# Interface mutations in a minibinder against an HTH araC/xylS-type protein

The target was the HTH araC/xylS-type domain-containing protein from Sinomicrobium sp. N-1-3-6.

Target sequence: MIVTFASEWLVRVYLNEHYRDATLSNQYLAAHFHVTARTLRNHFKREYGTTPHQYYSRLRVTHGLALMQQYHYTTRQVYDKIGYGDESSFRYALKQFRKNKAQ

Starting minibinder: SDEEEVEKLIRIFARHFLHIIKGPMSEERRERLYELVLPELMKQIKKYLKKKGKKFDEKKYRKKFRKVMKEEKKKIFN

Predicted complex (target, then binder):
């Protein structure tokens, strides 16, 4: 289905530009692109090998690490700049990212 | 029809591109995103038409994308 492929690619471009938006969620993206959350998740994963949430979480953590390294920021100084609602959410995401990278 | 499917794809790209660039963003960034999006649209149209055994006229579809962009801008912006 030609329309389905366009949607996944456009979602990826949207996430590249807006991953720091704290309001992002599977439901927000689904509403924004006029599809169900399940359809969006399944089709995005089929095309890119990862879910939308996994994709923008990696963007957030990667950017957060760059900020911490470049400016010597702590997680407390970074979490809201990259779209997390609290420091604990960022710390957890960072822990998972480091765990997966080490393995 | 195949042309109707291509027009649907063009309108989807136009509508979602405008939503991507909606809000605070420099004109330089909007231009760079346009230059990213347009070739991808042409690629997807070409792929679809090749699968259907049809010829791909890039100039025709670039023109149609610009027309649809104007239409969609009126709906989204003032």
């Amino acid at each position: 289905m030609i329309v389905t492929f366009a949607s996944e690619w456009l979602v990826r471009v949207y996430l590249n530009e807006h991953y720091r938006d704290a309001t992002l969620s599977n439901q927000y993206l689904a509403a924004h692109f006029h599809v169900t959350a399940r359809t969006l998740r399944n089709h995005f994963k089929r095309e890119y090998g990862t879910t939308p949430h996994q994709y923008y979480s990696r963007l957030r953590v990667t950017h957060g690490l760059a900020l911490m390294q470049q400016y010597h920021y702590t997680t407390r100084q970074v979490y809201d700049k990259i779209g997390y609602g609290d420091e604990s959410s960022f710390r957890y995401a960072l822990k998972q990212f480091r765990k997966n990278k080490a393995q | 029809s195949d042309e109707e499917e291509v027009e649907k794809l063009i309108r989807i790209f136009a509508r979602h591109f405008l939503h991507i660039i909606k809000g605070p963003m420099s004109e330089e960034r909007r231009e760079r995103l346009y230059e990213l999006v347009l070739p991808e649209l042409m690629k997807q149209i070409k792929k679809y038409l090749k699968k259907k055994g049809k010829k791909f006229d890039e100039k025709k579809y670039r023109k149609k994308f610009r027309k649809v962009m104007k239409e969609e801008k009126k709906k989204i912006f003032n």

All structures and binding outcomes were predicted by computation, and none was measured experimentally.

## The surface around target E17

Trial 1 made R29->I and L33->F in the binder's second helix, where R29 formed a salt bridge with target E17 and L33 packed against the same glutamate. The variant was a far poorer predicted binder than the starting design, which remained the incumbent. No reliable complex emerged, possibly because neither hydrophobic replacement could complement the glutamate's charge.

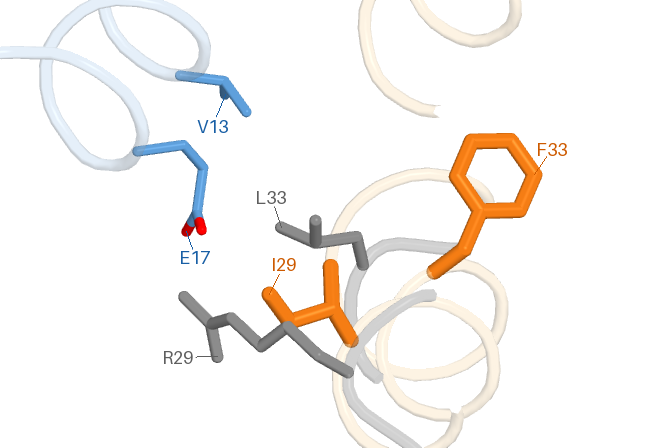
R29->I and L33->F laid onto the earlier pose, with old side chains in gray, new ones in orange and target V13 and E17 in blue. Throughout, dashed lines are the polar contacts of just the one model drawn; the text follows the consensus of the predictions, so the two can differ.

Trial 2 changed the same salt-bridging arginine, R29->T, alongside M25->I at a loop residue that grazed target E17. These mutations were expected to hurt greatly and were dropped. The binder could not be placed with confidence, and the missing positive charge was again a plausible cause.

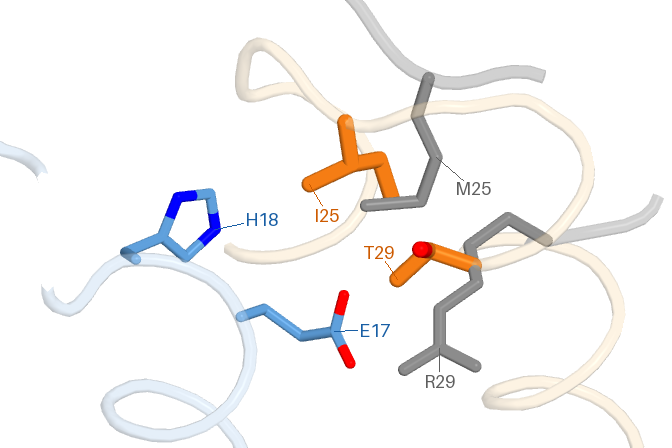
R29->T and M25->I overlaid on the earlier pose, beside target E17 and H18.

Trial 3 introduced H16->N and I20->G in the first helix. Binder H16 had rested against target L10 and F33, while I20 covered target V13, Y14 and E17 and made a backbone hydrogen bond to H18. The pair was predicted to be very harmful and was rejected. The binding mode became uncertain, perhaps because glycine removed a broad hydrophobic contact, although the asparagine could also have contributed.

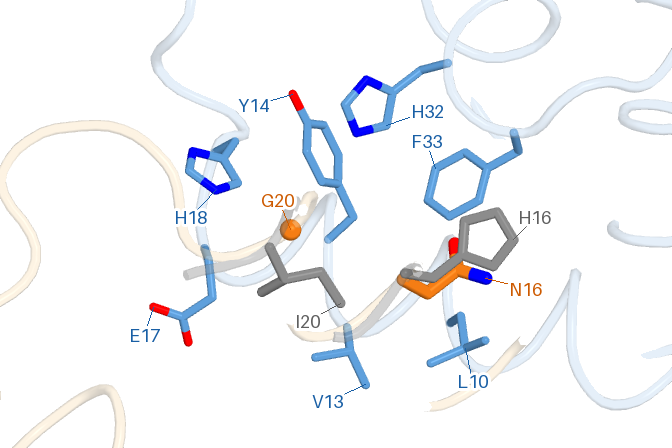
I20->G and H16->N laid onto the earlier pose, near target L10, V13, Y14, E17 and F33.

## The first helix and the target's N-terminal region

Trial 4 combined I12->H, at a first-helix residue lying against target V3, with P24->I, at a loop position lacking steady contact. The result was a far better predicted binder and became the incumbent. H12 retained the V3 contact and hydrogen-bonded to target S7, while I24 reached target E17. Elsewhere, binder F17 gained target W9 and binder H19 lost target H32. Either the polar partner for serine or the added loop packing could have explained the gain.

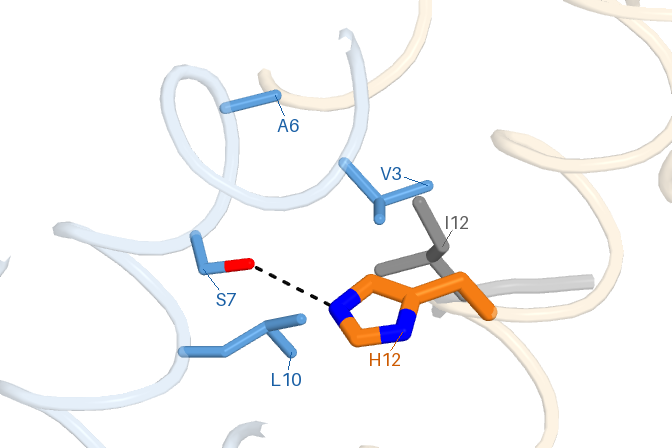
I12->H among target V3, A6, S7 and L10.

In trial 5, L9->Y replaced a first-helix leucine touching target I2, V3 and A6, and K43->E replaced a second-helix lysine paired with target E47. The combination was expected to hurt severely and was discarded. No dependable pose remained. Tyrosine may have crowded the patch, or the new glutamate may have repelled E47.

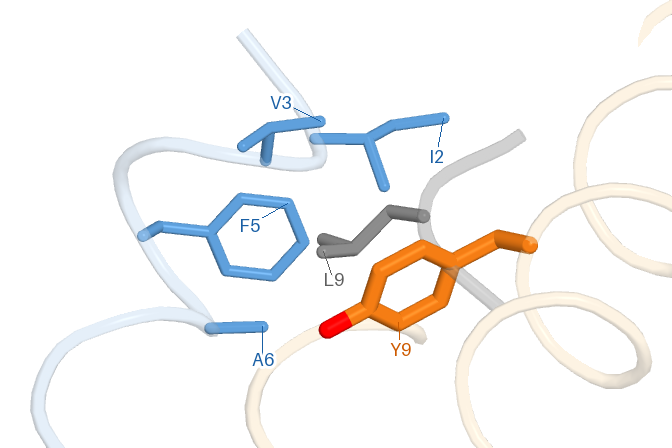
L9->Y beside target I2, V3, F5 and A6.

Trial 6 changed that leucine differently, L9->M, and added H16->G, where histidine contacted target L10, H32 and F33. Predicted to be very helpful together, both mutations joined H12 and I24 in the incumbent. M9 lay against target F5, and G16 only brushed L10 and F33. Binder H12 gained packing with target F5 and L10 and a hydrogen bond to the F5 backbone, while the salt bridge to target E47 disappeared. A flexible methionine and less bulk at position 16 may have let the helix settle more closely.

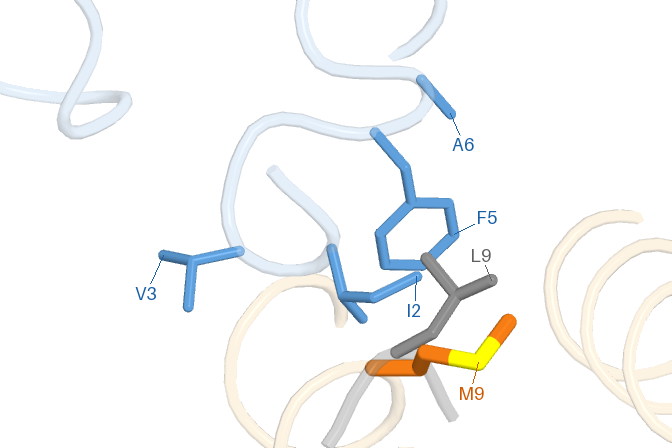
L9->M beside target I2, V3, F5 and A6.

Trial 7 made G16->Y, facing target L10 and F33, and L33->M, adjoining target E17. This far poorer predicted binder was set aside. It lacked a credible pose, consistent with tyrosine being too large for the space at position 16, though its effect was not isolated.

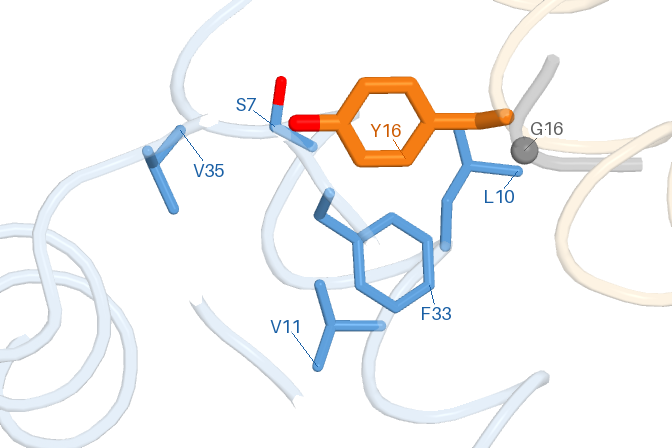
G16->Y near target S7, L10, V11, F33 and V35.

## Around target F5 and W9

Trial 8 made E5->I in the first helix and Y48->V in the second, at residues that had no steady target contact. The pair was predicted to be harmless, and the incumbent stood. I5 skimmed target F5, V48 stayed clear, and binder F13 lost its F5 contact, apparently without much consequence.

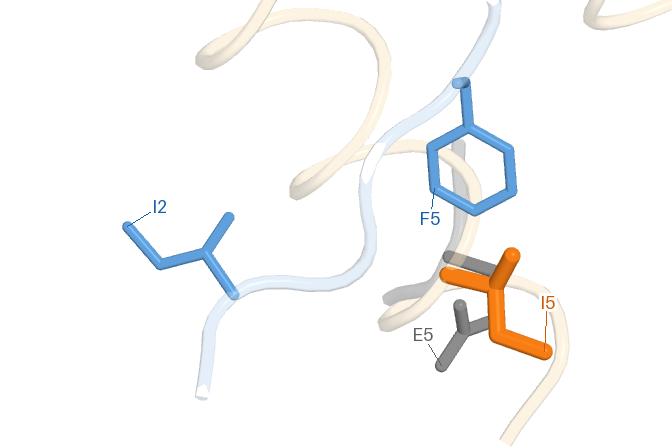
E5->I near target I2 and F5.

Trial 9 paired E40->K, at a second-helix residue lying on target W9, with R66->K, at a third-helix residue without stable contact. Expected neither to help nor to hurt, they were not retained. K40 still packed against W9, suggesting that the aliphatic stem mattered more than the charge. Binder H12 and F13 lost their contacts with target F5 at no evident cost.

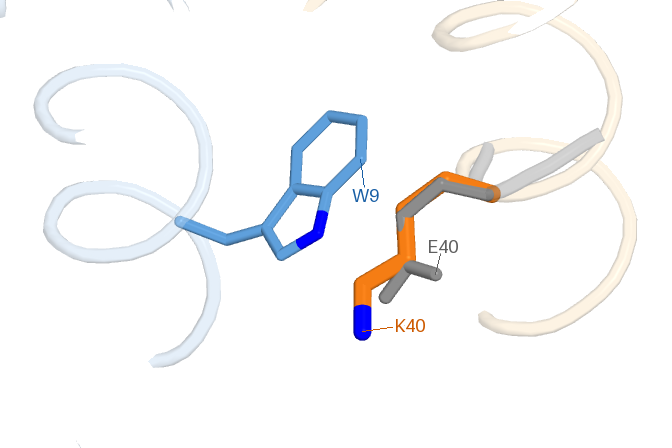
E40->K against target W9.

In trial 10, E5->K altered the noncontacting glutamate and M9->S shortened a residue that met target F5. The variant was a much poorer predicted binder and was rejected. K5 made no lasting contact and S9 still touched F5, but the pose shifted, and binder H12 lost its hydrogen bonds to target F5 and S7. Methionine's hydrophobic length may have held the helix in register.

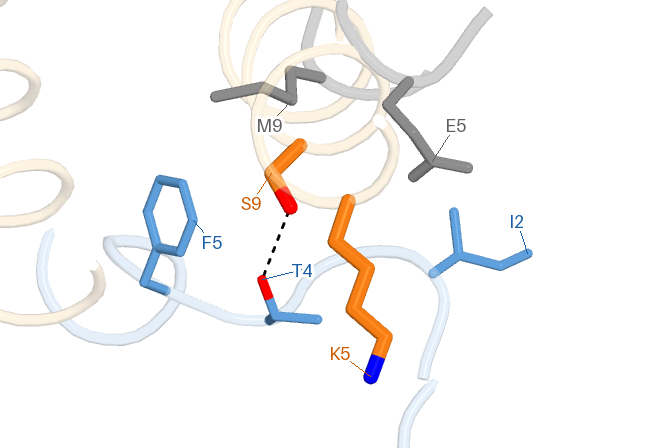
M9->S and E5->K near target I2, T4 and F5.

## The patch at target S7 and L10 and its neighbors

Trial 11 made H12->S and E40->Y. Binder H12 had packed against target V3, F5 and L10 and hydrogen-bonded to S7 and the F5 backbone, while E40 lay on target W9. The mutations were predicted to be very harmful and were dropped. S12 scarcely reached L10, although Y40 contacted target A6 and W9. Serine was probably too short to reproduce histidine's interactions.

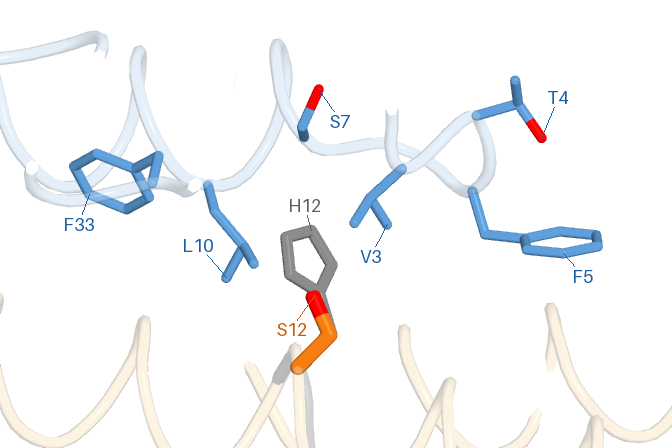
H12->S among target V3, F5, S7 and L10.

Trial 12 replaced the same histidine, H12->M, and the arginine paired with target E17, R29->A. A poorer predicted binder resulted, leaving the incumbent in place. M12 packed against target V3 and A6 without hydrogen bonding, and A29 had no steady partner. Lost polar interactions likely explained the decline, although a complex was still modelled without the salt bridge.

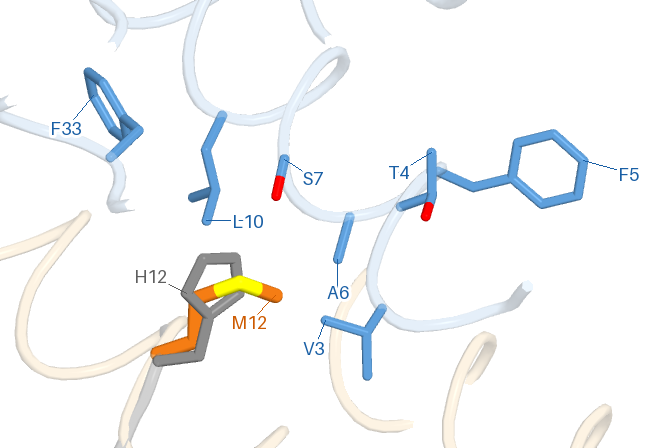
H12->M among target V3, F5, A6, S7 and L10.

Trial 13 reverted the hydrogen-bonding histidine, H12->I, and introduced G16->V opposite target L10 and F33. Expected to hurt badly, the pair was discarded. No trustworthy pose was found. Because the starting design had accommodated I12, crowding by the branched valine may have compounded the loss of hydrogen bonds.

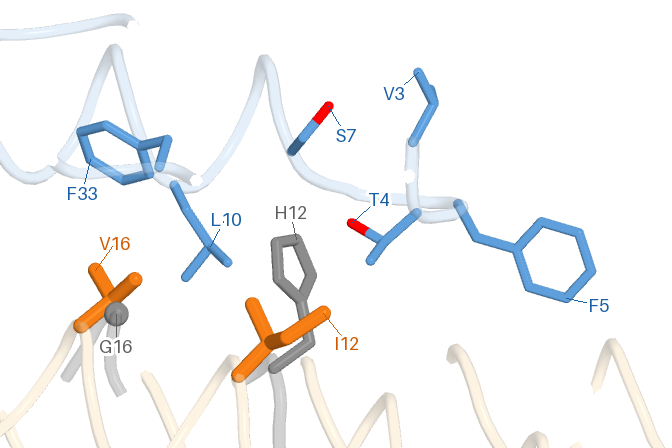
H12->I and G16->V near target V3, F5, S7, L10 and F33.

Trial 14 made E5->M, at the noncontacting glutamate, and R15->Q, at a first-helix residue that grazed target H34. The variant was neither a better nor a poorer predicted binder and was not adopted. M5 packed against target F5 and Q15 hydrogen-bonded to H34, so the contacts did not explain the lack of gain.

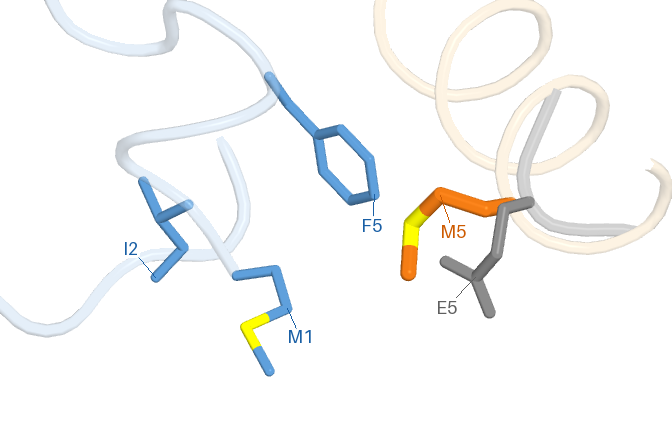
E5->M near target M1, I2 and F5.

## The target helix bearing W9 and E17

Trial 15 combined F13->D with R29->N. Binder F13 had nestled among target F5, A6, W9 and L10, and R29 had paired with target E17. The combination was predicted to be severely harmful and was rejected. The binder no longer docked convincingly, plausibly because a carboxylate faced a hydrophobic patch just as the salt bridge was removed.

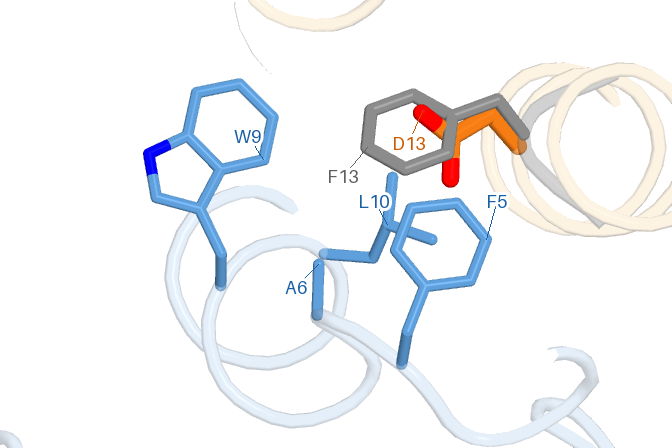
F13->D laid onto the earlier pose, among target F5, A6, W9 and L10.

Trial 16 made L33->D and E40->F, at second-helix residues touching target E17 and W9, respectively. The incumbent stayed, as this was a far poorer predicted binder. Its placement was unreliable. Aspartate may have repelled E17, and a rigid ring may have fitted poorly beside W9.

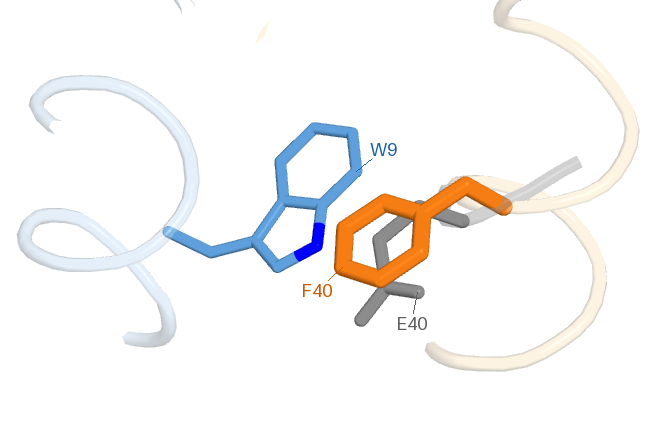
E40->F overlaid on the earlier pose, beside target W9.

## The rim at target I2, H18 and H34

Trial 17 repeated E5->I at the noncontacting glutamate, now with R15->T, where arginine lightly touched target H34. These mutations were predicted to be harmless but were not kept. I5 reached target I2, T15 had no steady contact, and binder H12 lost its packing with target F5. Both mutated positions appeared tolerant.

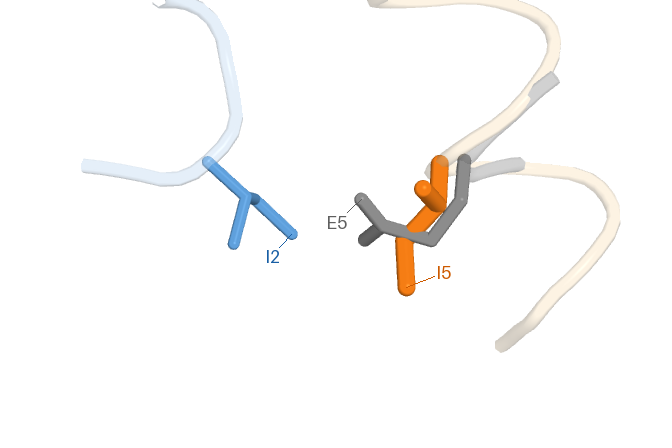
E5->I beside target I2.

Trial 18 made K8->E, at a first-helix residue without a steady partner, and K22->R, at a loop residue brushing target H18. They were expected to make little difference, and the incumbent remained. E8 packed against target I2, while R22 still only brushed H18. Such peripheral contacts were perhaps too exposed to add much.

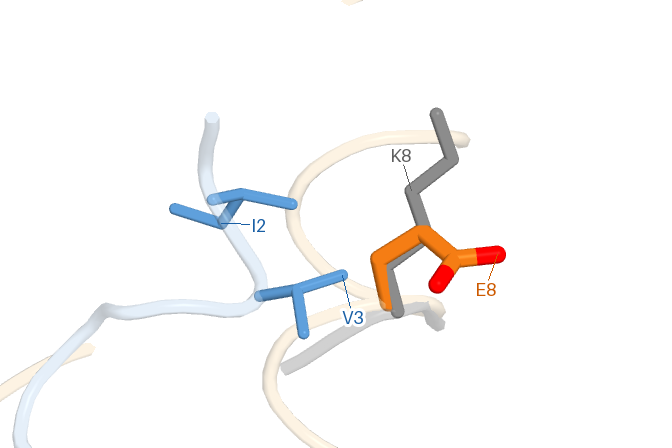
K8->E near target I2 and V3.

Trial 19 paired F13->L, within the patch of target F5, A6, W9 and L10, with R15->H, at the edge of target H34. The pair was expected to hurt greatly and was dropped. L13 kept F5 and L10 but lost A6 and W9. H15 packed against target H34 and hydrogen-bonded to it and to the H32 backbone. These rim contacts apparently could not offset the loss of the aromatic ring.

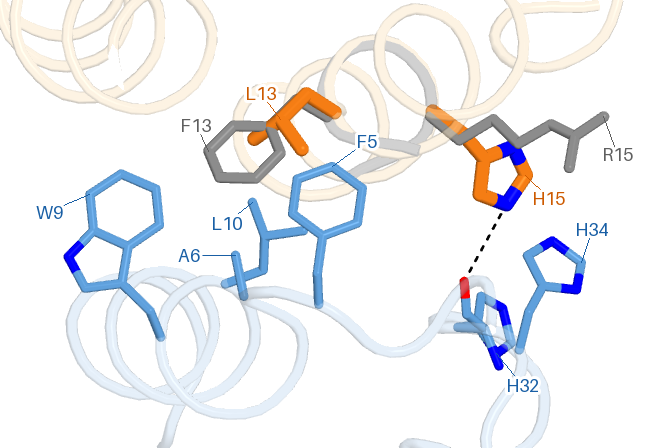
F13->L and R15->H with target F5, A6, W9, L10, H32 and H34.

## The interface as a whole

The best design came from trial 6. Carrying L9->M, I12->H, H16->G and P24->I, it was a far better predicted binder than the start and had a confidently modelled interface.

Final sequence: SDEEEVEKMIRHFARGFLHIIKGIMSEERRERLYELVLPELMKQIKKYLKKKGKKFDEKKYRKKFRKVMKEEKKKIFN

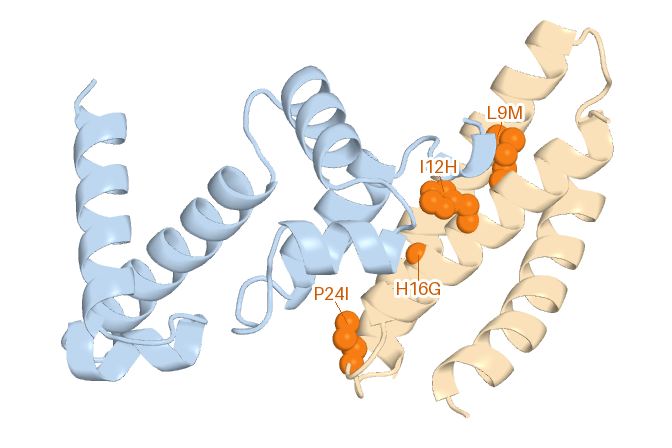
The final complex, with the target in pale blue, the binder in pale orange and side chains differing from the start as orange spheres.

Because mutations came in pairs, preferences at single positions remained inferences. On the binder's first helix, the predictions favored an aromatic F13 against target A6, W9 and L10, and a histidine at 12 that both packed and hydrogen-bonded to target S7. They also favored a flexible hydrophobic residue at 9 against target F5, minimal bulk at 16, and a hydrophobic I20 over target V13 and Y14. Around target E17, they favored a positive R29 flanked by nonpolar I24 and L33. Binder L36, V37 and E40 covered target W9, with lysine also tolerated at 40.

The predictions disfavored variants with acidic residues at binder positions 13 or 33, leucine at 13, serine or tyrosine at 9, aromatics at 40, bulk at 16, or the loss of H12, I20 or R29. Extra rim contacts from positions 5, 8 and 15 brought no evident predicted benefit.